Scientist: The starting design is an antibody Fv against a DUF6877 domain-containing protein.

Target: MNIKPVPVALVGETLKSFAPLYELNQIACELPLSVLSDVKQRIGDWLASGGKETDPYIKQQVAYAQKVYQALKGGEKG

Starting design: VH: QVQLQESGPGLVKPSQTLSLTCSFSGFSLTNEDDAVGWIRQPSGKGLEWLAHILYDDRKFYNPSLKSRLTISKDTSKNQVSLKITSVTAADTAVYFCAHLDNEFMKLDYWGQGTLVTVSS VL: DIQMTQSTSSLSASVGDRVTITCRASQSISSYLNWYQQKPGKAVKLLIYYASTLQSGVPSRFSGSGSGTDYTLTISSLQQEDFATYFCQQGTTPYLTFGQGTKLEIK

Predicted structure:
């Protein structure tokens, strides 16, 4: 799946939760391939079905990936 | 406390349009997490998802029925309506409305259902 | 279109039994699988979402498991009030589908 960067709003606002795919891209290379592949498939299917990149479903996919990332990061510190 | 209640005609003649209304409380269908859906169940049979409508007025229909279905909302009245055109005996069922949490696509609160019979 | 199959339409069991109900998807649904309980005269009740997460207020004797295409609902010690029909439902896209249901009856 090709995940394109979401444009960043610059007019008085910082990066916000409306850019969950941008957040996923920041950690993608650090994720186990099986996790990344699964998350990419679910995101792709959702968008192909008429879903939006900012839908709660997409945010949940990214949150799951972030949870895995944090677990791996915590293990590296130990 | 989330509550939903269906209302409908009870009896509809073949070829007519079936109109259903879901009245709800405990949410206002204004948050990105909220949607309202319709599910039906013919006597002695399983559950069939019909349609749902999101807070931002996006609508999704069961592909096998989409040409006959129209869902709409009136946020000021906390109501969602479903119309099914050209009904036949196959449309006889209990009709439920339910809150759909669109983070996990779960139907977490249901109405008690309303029976609609299509008979000549 | 994702089809959900509950191969067992009816199951007989006794109070105290461990009961397992199965659900299969026609393609991987990545744990986006929810379980519902239906009793006559009562509103349908969500039991389990995201394959294994217990809905608030649901007794801990209910549990869910599975991944990919194969999912199960388990009741660890069947109670009198658990005799009902159980449905699985997938939610990997905006288009929802249910299994055909499994009716759990008194033996």

How does it sit?

Colleague: Every structure and binding outcome here is computed by a prediction model rather than measured. Numbering runs sequentially along each chain.

Heavy-chain Glu32, Asp56 and Arg58 form salt bridges with target Lys59, Lys52 and Asp55, respectively. CDR-H3 lies against target Trp46, Pro56, Tyr57 and Gln60. The light chain reaches across the target's helices, from Asp38, Arg42 and Ser49 to Tyr57 and Gln61.

Scientist: What happens with heavy-chain p.Arg58Asn plus light-chain p.Tyr32Asp, p.Pro94Gly and p.Tyr95Trp?

Colleague: This variant comes out far behind the start in the prediction. It removes the arginine paired with target Asp55 and the tyrosine resting on target Arg42, Tyr57, Gln60 and Gln61, and changes two residues beside target Ser49. No reliable pose emerges, so the new contacts are unknown, and no single swap can be blamed.

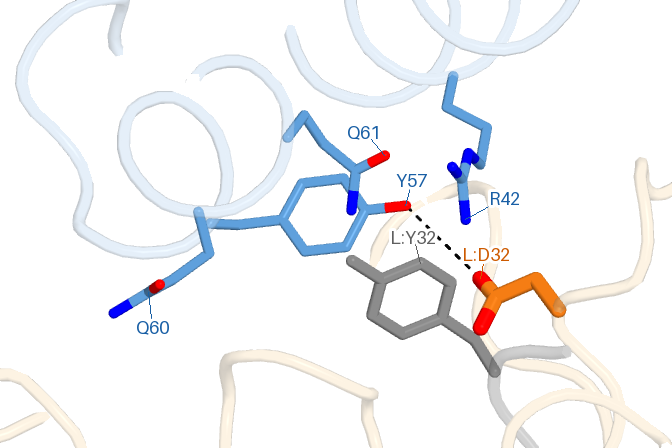
Light-chain p.Tyr32Asp is shown with the old side chain gray, the new one orange, and target Arg42, Tyr57, Gln60 and Gln61 blue. Only one of the repeated predictions is pictured each time, with dashes for its possible hydrogen bonds; the text follows the consensus of the predictions, so the two can differ.

Scientist: And heavy-chain p.Asp33Tyr, in CDR-H1?

Colleague: It is predicted to improve binding greatly and becomes the best design so far. Aspartate only grazes target Pro56, whereas tyrosine rests against it, and light-chain Tyr95 gains a hydrogen bond to the backbone of target Ser49. Aromatic rings often pair well with proline, though that contact need not be what drives the gain.

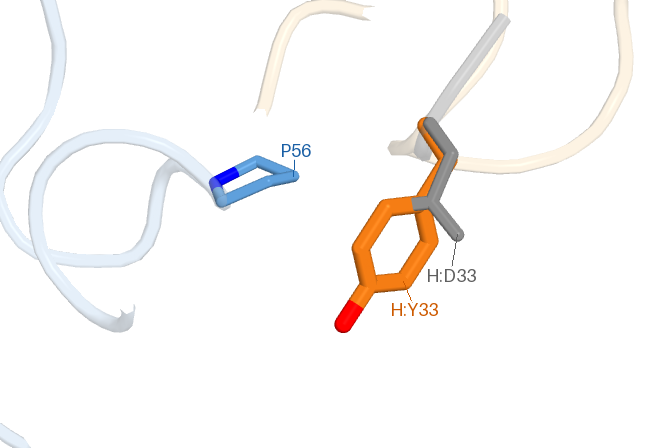
Heavy-chain p.Asp33Tyr appears beside target Pro56.

Scientist: From there, what about heavy-chain p.Tyr33Gly with light-chain p.Thr92Tyr, p.Thr93Arg and p.Tyr95Leu?

Colleague: The predicted effect is strongly negative, so none is kept. Glycine hardly reaches target Pro56, and leucine loses the tyrosine's hold on target Ser49. Light-chain Tyr92 adds contacts with target Arg42 and Asp45, while the arginine, like the threonine before it, scarcely meets the target. The losses may outweigh the additions, but this variant cannot separate them.

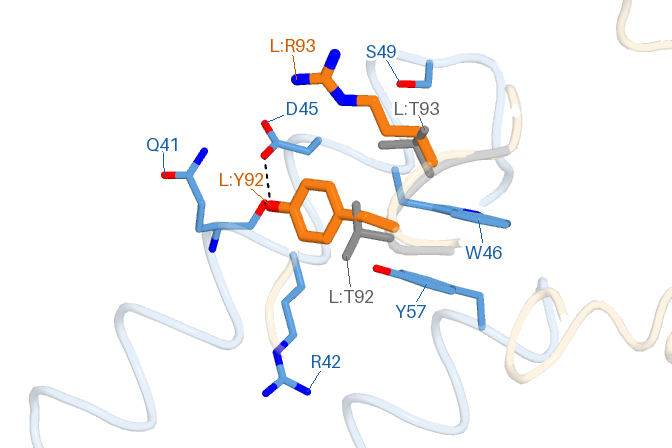
Light-chain p.Thr92Tyr and p.Thr93Arg are drawn with target Gln41, Arg42, Asp45, Trp46, Ser49 and Tyr57.

Scientist: How does heavy-chain p.Asn102Phe, in CDR-H3, fare?

Colleague: It outperforms the best design so far in silico and is carried forward. Phenylalanine keeps asparagine's contact with target Pro56 and its backbone hydrogen bond with target Tyr57, and also covers target Trp46 and Asp55. Heavy-chain Met105 now meets target Tyr57, although light-chain Tyr95 loses its hydrogen bond. Burying more of this partly aromatic patch plausibly explains the gain.

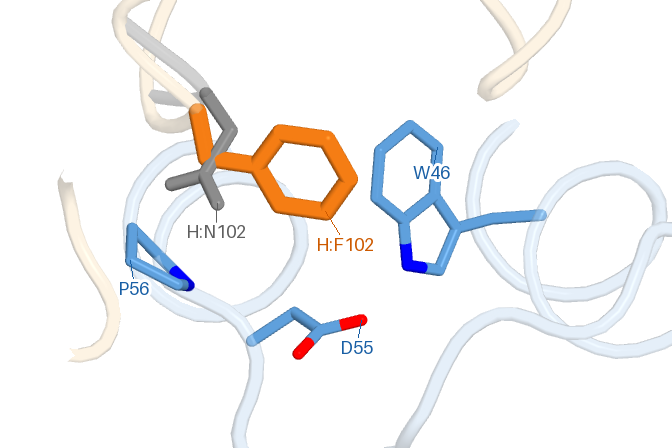
Heavy-chain p.Asn102Phe is shown with target Trp46, Asp55 and Pro56.

Scientist: What does heavy-chain p.Tyr33Val do?

Colleague: It is inferior by the score, so tyrosine stays. Valine is shorter and branches close to the backbone, yet both residues lie against target Pro56. The contacts do not explain the difference.

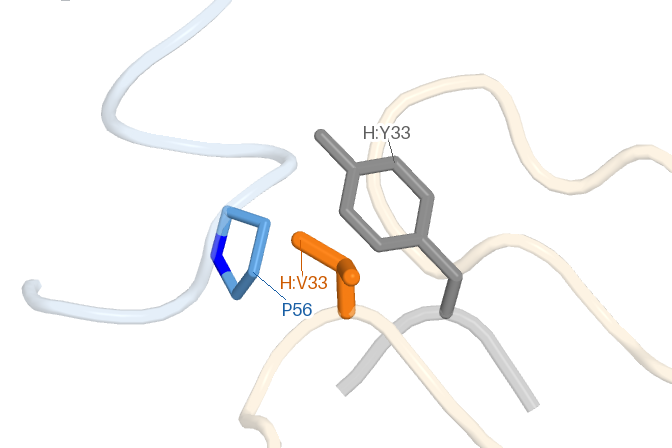
Heavy-chain p.Tyr33Val appears next to target Pro56.

Scientist: And light-chain p.Thr93Gly, in CDR-L3?

Colleague: That swap is predicted to impair binding severely and is dropped. Threonine sits against target Ser49, while glycine merely brushes target Trp46 and Tyr57. Heavy-chain Phe102 also comes away from target Pro56. Glycine has no side chain and frees the backbone, so it may loosen the loop.

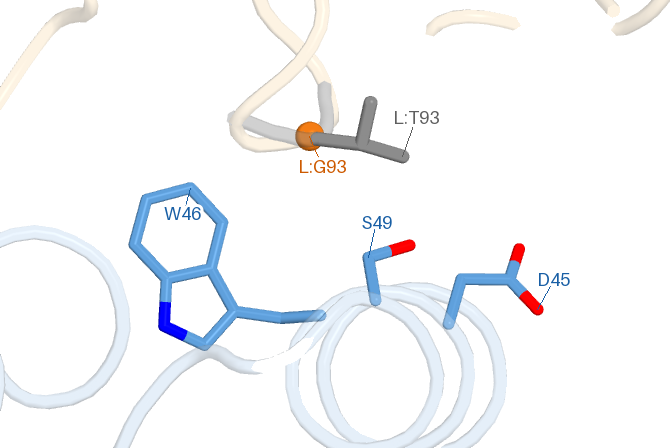
Light-chain p.Thr93Gly is drawn with target Asp45, Trp46 and Ser49.

Scientist: What about light-chain p.Ser30Leu, in CDR-L1?

Colleague: It underperforms by a wide margin in silico, and serine stays. The serine hydrogen-bonds to target Asp38 and Arg42. Leucine touches both, but its side chain can bond to neither, and heavy-chain Phe102 again leaves target Pro56. This charged patch probably suits a small hydroxyl better than a hydrocarbon.

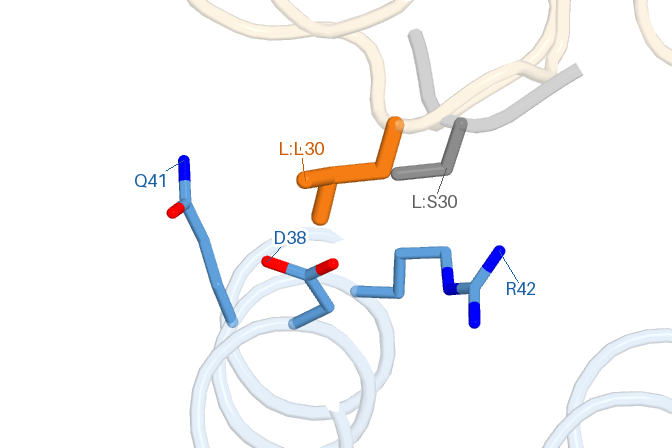
Light-chain p.Ser30Leu is shown among target Asp38, Gln41 and Arg42.

Scientist: How does heavy-chain p.Asp56Ile, in CDR-H2, compare?

Colleague: It falls far behind in the prediction and is set aside. Aspartate forms a salt bridge with target Lys52, which isoleucine cannot do. Heavy-chain Arg58 also lies near that lysine, so the acid may offset repulsion between two positive charges. That is inferred from the earlier structure, because this variant's pose is uncertain.

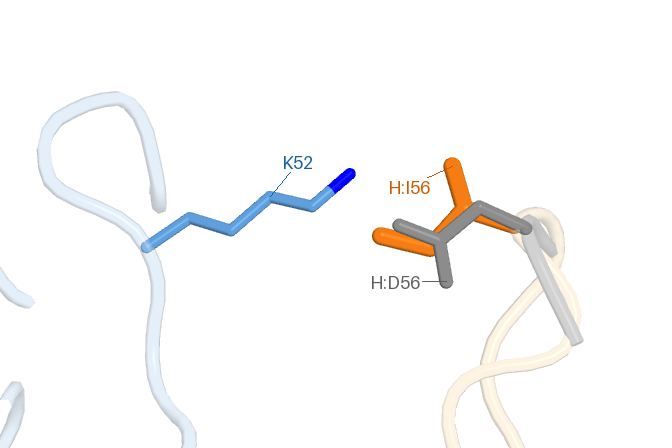
Heavy-chain p.Asp56Ile is laid onto the earlier design's pose, beside target Lys52.

Scientist: And light-chain p.Gly91Phe, in CDR-L3?

Colleague: The predicted effect is large and negative, so glycine remains. Glycine only skims target Tyr57, and the ring does little more, grazing that residue and target Trp46. Meanwhile heavy-chain Glu32 loses target Pro56 and Lys59, and heavy-chain Phe102 loses its backbone bond with target Tyr57. The bulk seems to disturb how the heavy chain sits.

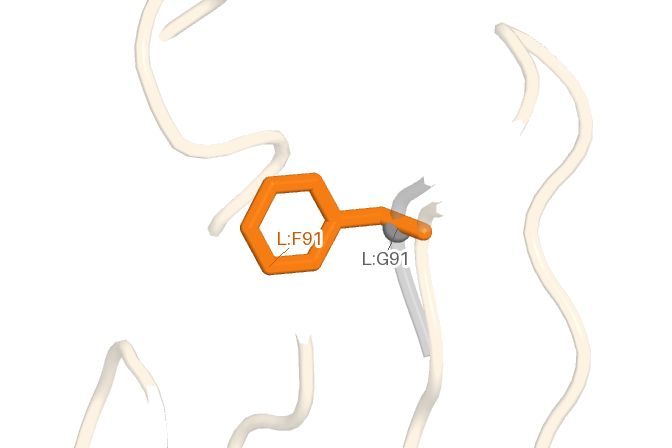
Light-chain p.Gly91Phe is shown with the old binder laid onto the new pose.

Scientist: What does light-chain p.Thr92Tyr do alone?

Colleague: It comes out about level in the prediction, and threonine is retained. Both residues make a backbone hydrogen bond to target Tyr57. Tyrosine also leans on target Arg42 and Asp45, and hydrogen-bonds to that aspartate and the backbone of target Gln41. The extra contacts bring no evident benefit, perhaps because these polar groups are equally well served by water.

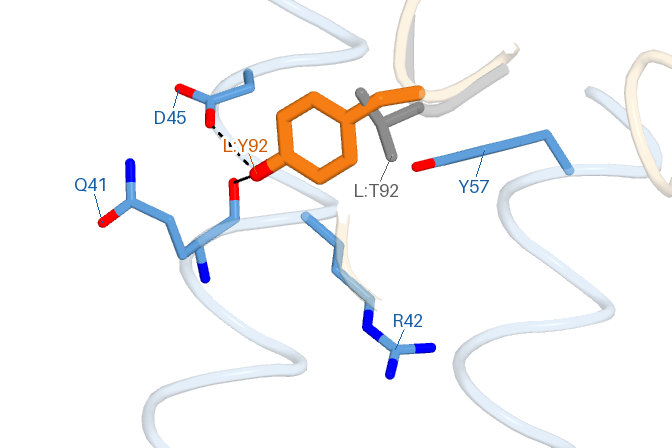
Light-chain p.Thr92Tyr appears with target Gln41, Arg42, Asp45 and Tyr57.

Scientist: How about heavy-chain p.Phe104Leu, in CDR-H3?

Colleague: Leucine underperforms in silico and is not kept. Both side chains rest on target Gln60. Elsewhere, heavy-chain Phe102 slips off target Pro56, while light-chain Tyr95 regains its bond to target Ser49. A flat ring may cover the glutamine better than a branched chain does.

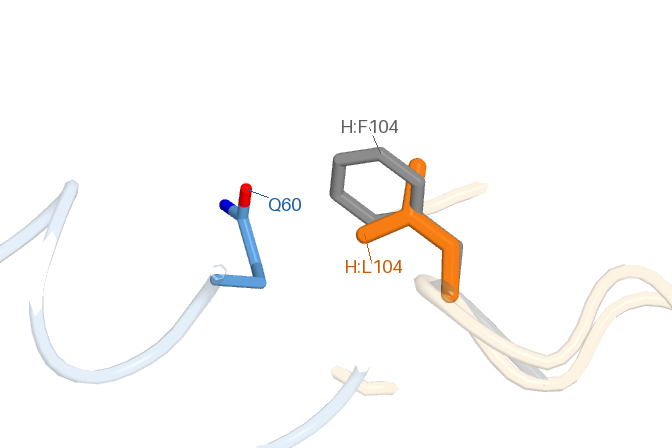
Heavy-chain p.Phe104Leu is drawn beside target Gln60.

Scientist: What happens with heavy-chain p.Phe60Tyr and p.Phe104Trp plus light-chain p.Tyr32His and p.Pro94Gln?

Colleague: This variant is superior by the score, and all four swaps enter the best design so far. Heavy-chain Tyr60 keeps phenylalanine's contact with target Gly50 and adds a hydrogen bond to its backbone. Heavy-chain Trp104 puts a larger ring on target Gln60.

Light-chain His32 hydrogen-bonds to target Gln60 and Gln61, where tyrosine bonds only to the latter, and lies against target Arg42 and Tyr57. Light-chain Gln94 keeps proline's contact with target Trp46 and adds a backbone hydrogen bond to target Ser49. Heavy-chain Phe102 loses target Pro56 here too, so that contact looks dispensable. The added hydrogen bonds may help, but no swap can be credited individually.

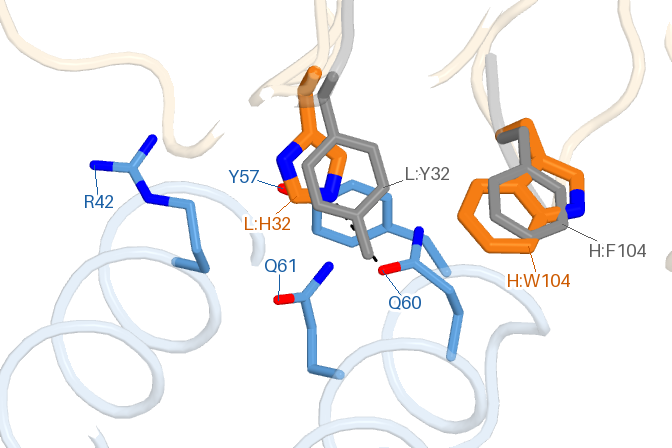
Light-chain p.Tyr32His and heavy-chain p.Phe104Trp are shown with target Arg42, Tyr57, Gln60 and Gln61.

Scientist: On that background, what does light-chain p.Gly91Tyr do?

Colleague: It is predicted to impair binding, so glycine stays. Tyrosine turns a glancing contact with target Tyr57 into close packing and a backbone hydrogen bond. However, heavy-chain Glu103 and light-chain His32 both lose their bonds to target Gln60. As with phenylalanine, a ring here appears to unsettle the surrounding interface.

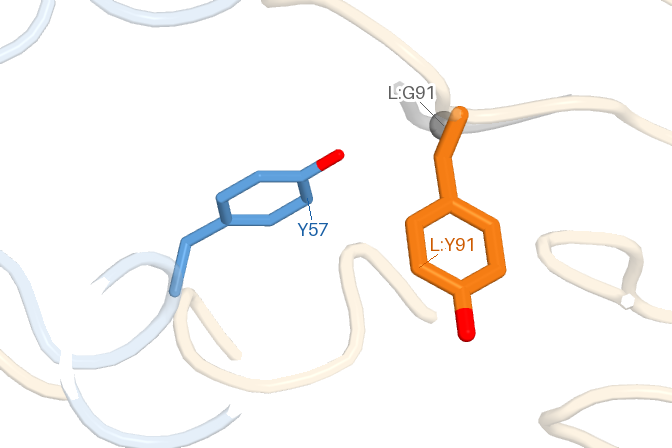
Light-chain p.Gly91Tyr appears beside target Tyr57.

Scientist: And heavy-chain p.Trp104Asn?

Colleague: Asparagine comes out behind in the prediction, leaving tryptophan in place. It hydrogen-bonds to target Gln60 instead of covering it. Light-chain His32 loses its own bond to that glutamine, and heavy-chain Phe102 loses its backbone bond with target Tyr57. Together with the leucine result, this suggests that a broad aromatic face suits the position.

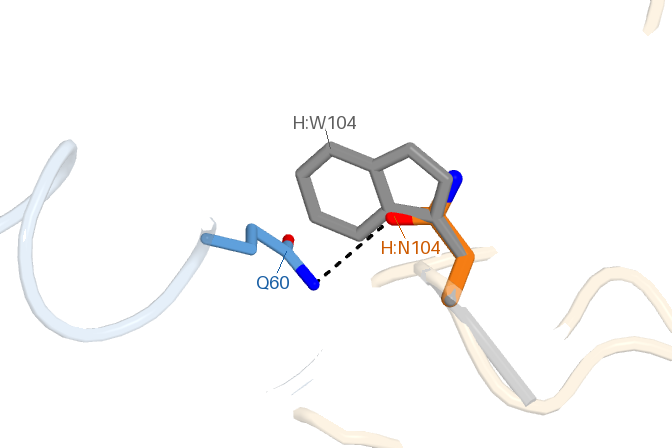
Heavy-chain p.Trp104Asn is drawn with target Gln60.

Scientist: What about heavy-chain p.Tyr33Asp and p.Phe102Glu with light-chain p.His32Tyr and p.Gln94Asn?

Colleague: The combination is far inferior by the score and is discarded. Heavy-chain Asp33 scarcely reaches target Pro56, and heavy-chain Glu102 gives up the packing on target Trp46 and Asp55 and the bond with target Tyr57. The light-chain replacements keep broadly similar contacts. Trading rings for acids near target Asp55 is a plausible cause, though the swaps are not separated here.

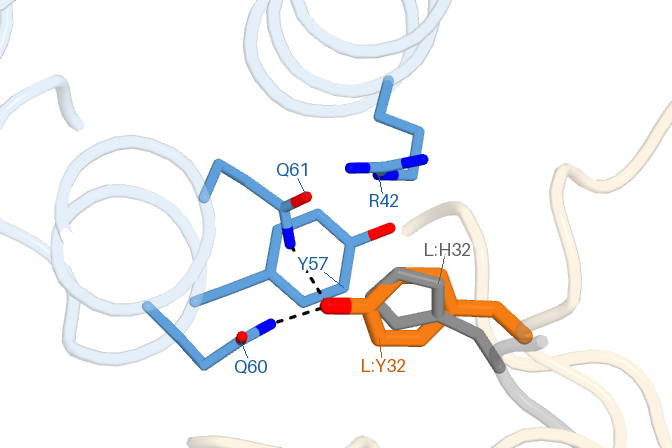
Light-chain p.His32Tyr is shown with target Arg42, Tyr57, Gln60 and Gln61.

Scientist: How does heavy-chain p.Tyr33Glu fare?

Colleague: The predicted effect is roughly neutral, and tyrosine is kept. Glutamate makes only faint contact with target Pro56, where the ring lies close, and light-chain Ser28 gains a backbone bond to target Arg42. Packing on the proline therefore cannot be the whole story: valine has it and trails, while glutamate lacks it and holds level. The backgrounds differ, and the contacts leave this pattern unexplained.

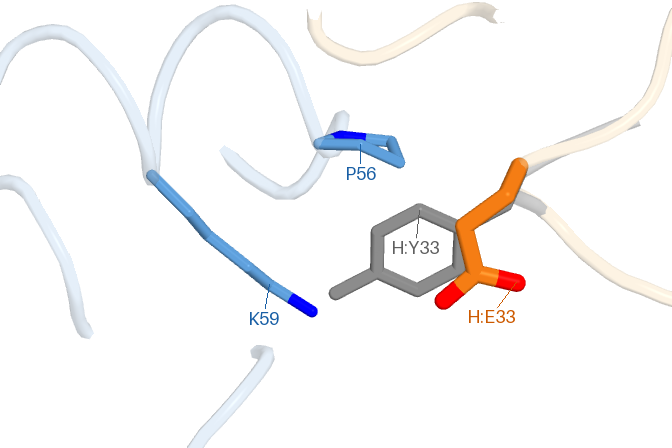
Heavy-chain p.Tyr33Glu appears with target Pro56 and Lys59.

Scientist: Which design is best overall?

Colleague: The one carrying heavy-chain p.Asp33Tyr, p.Phe60Tyr, p.Asn102Phe and p.Phe104Trp with light-chain p.Tyr32His and p.Pro94Gln. It comes out far ahead of the start in the prediction, with a confidently modelled interface.

Final design: VH: QVQLQESGPGLVKPSQTLSLTCSFSGFSLTNEYDAVGWIRQPSGKGLEWLAHILYDDRKYYNPSLKSRLTISKDTSKNQVSLKITSVTAADTAVYFCAHLDFEWMKLDYWGQGTLVTVSS VL: DIQMTQSTSSLSASVGDRVTITCRASQSISSHLNWYQQKPGKAVKLLIYYASTLQSGVPSRFSGSGSGTDYTLTISSLQQEDFATYFCQQGTTQYLTFGQGTKLEIK

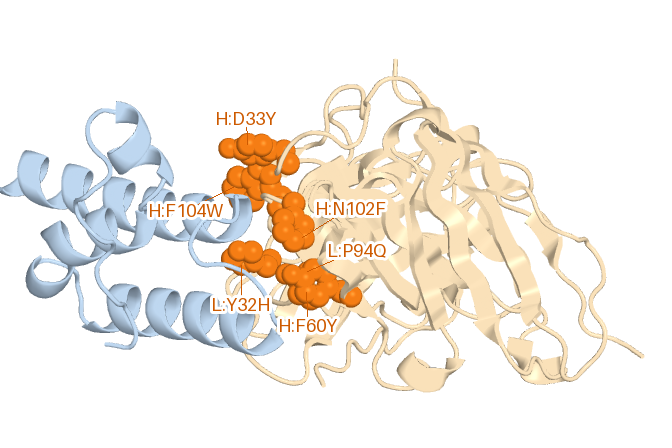
The whole final complex shows the target in pale blue, the binder in pale orange, and side chains that differ from the start as orange spheres.

Scientist: So what does this target want from a binder?

Colleague: The predictions favor aromatic side chains at heavy-chain 102, over target Trp46, and at heavy-chain 104, over target Gln60. At heavy-chain 33 they prefer tyrosine to aspartate or valine, although glutamate does about as well in the final background.

Around these, they favor polar partners: heavy-chain Asp56 facing target Lys52, light-chain Ser30 bonding to target Asp38 and Arg42, and light-chain Thr93 against target Ser49. Heavy-chain Tyr60 and light-chain His32 and Gln94 are supported only as a group with heavy-chain Trp104.

They disfavor large rings at light-chain 91, glycine at light-chain 93, and branched hydrocarbons at light-chain 30 or heavy-chain 56. Extra contacts alone do not ensure better predicted binding, so each swap should also be judged by what it disturbs elsewhere.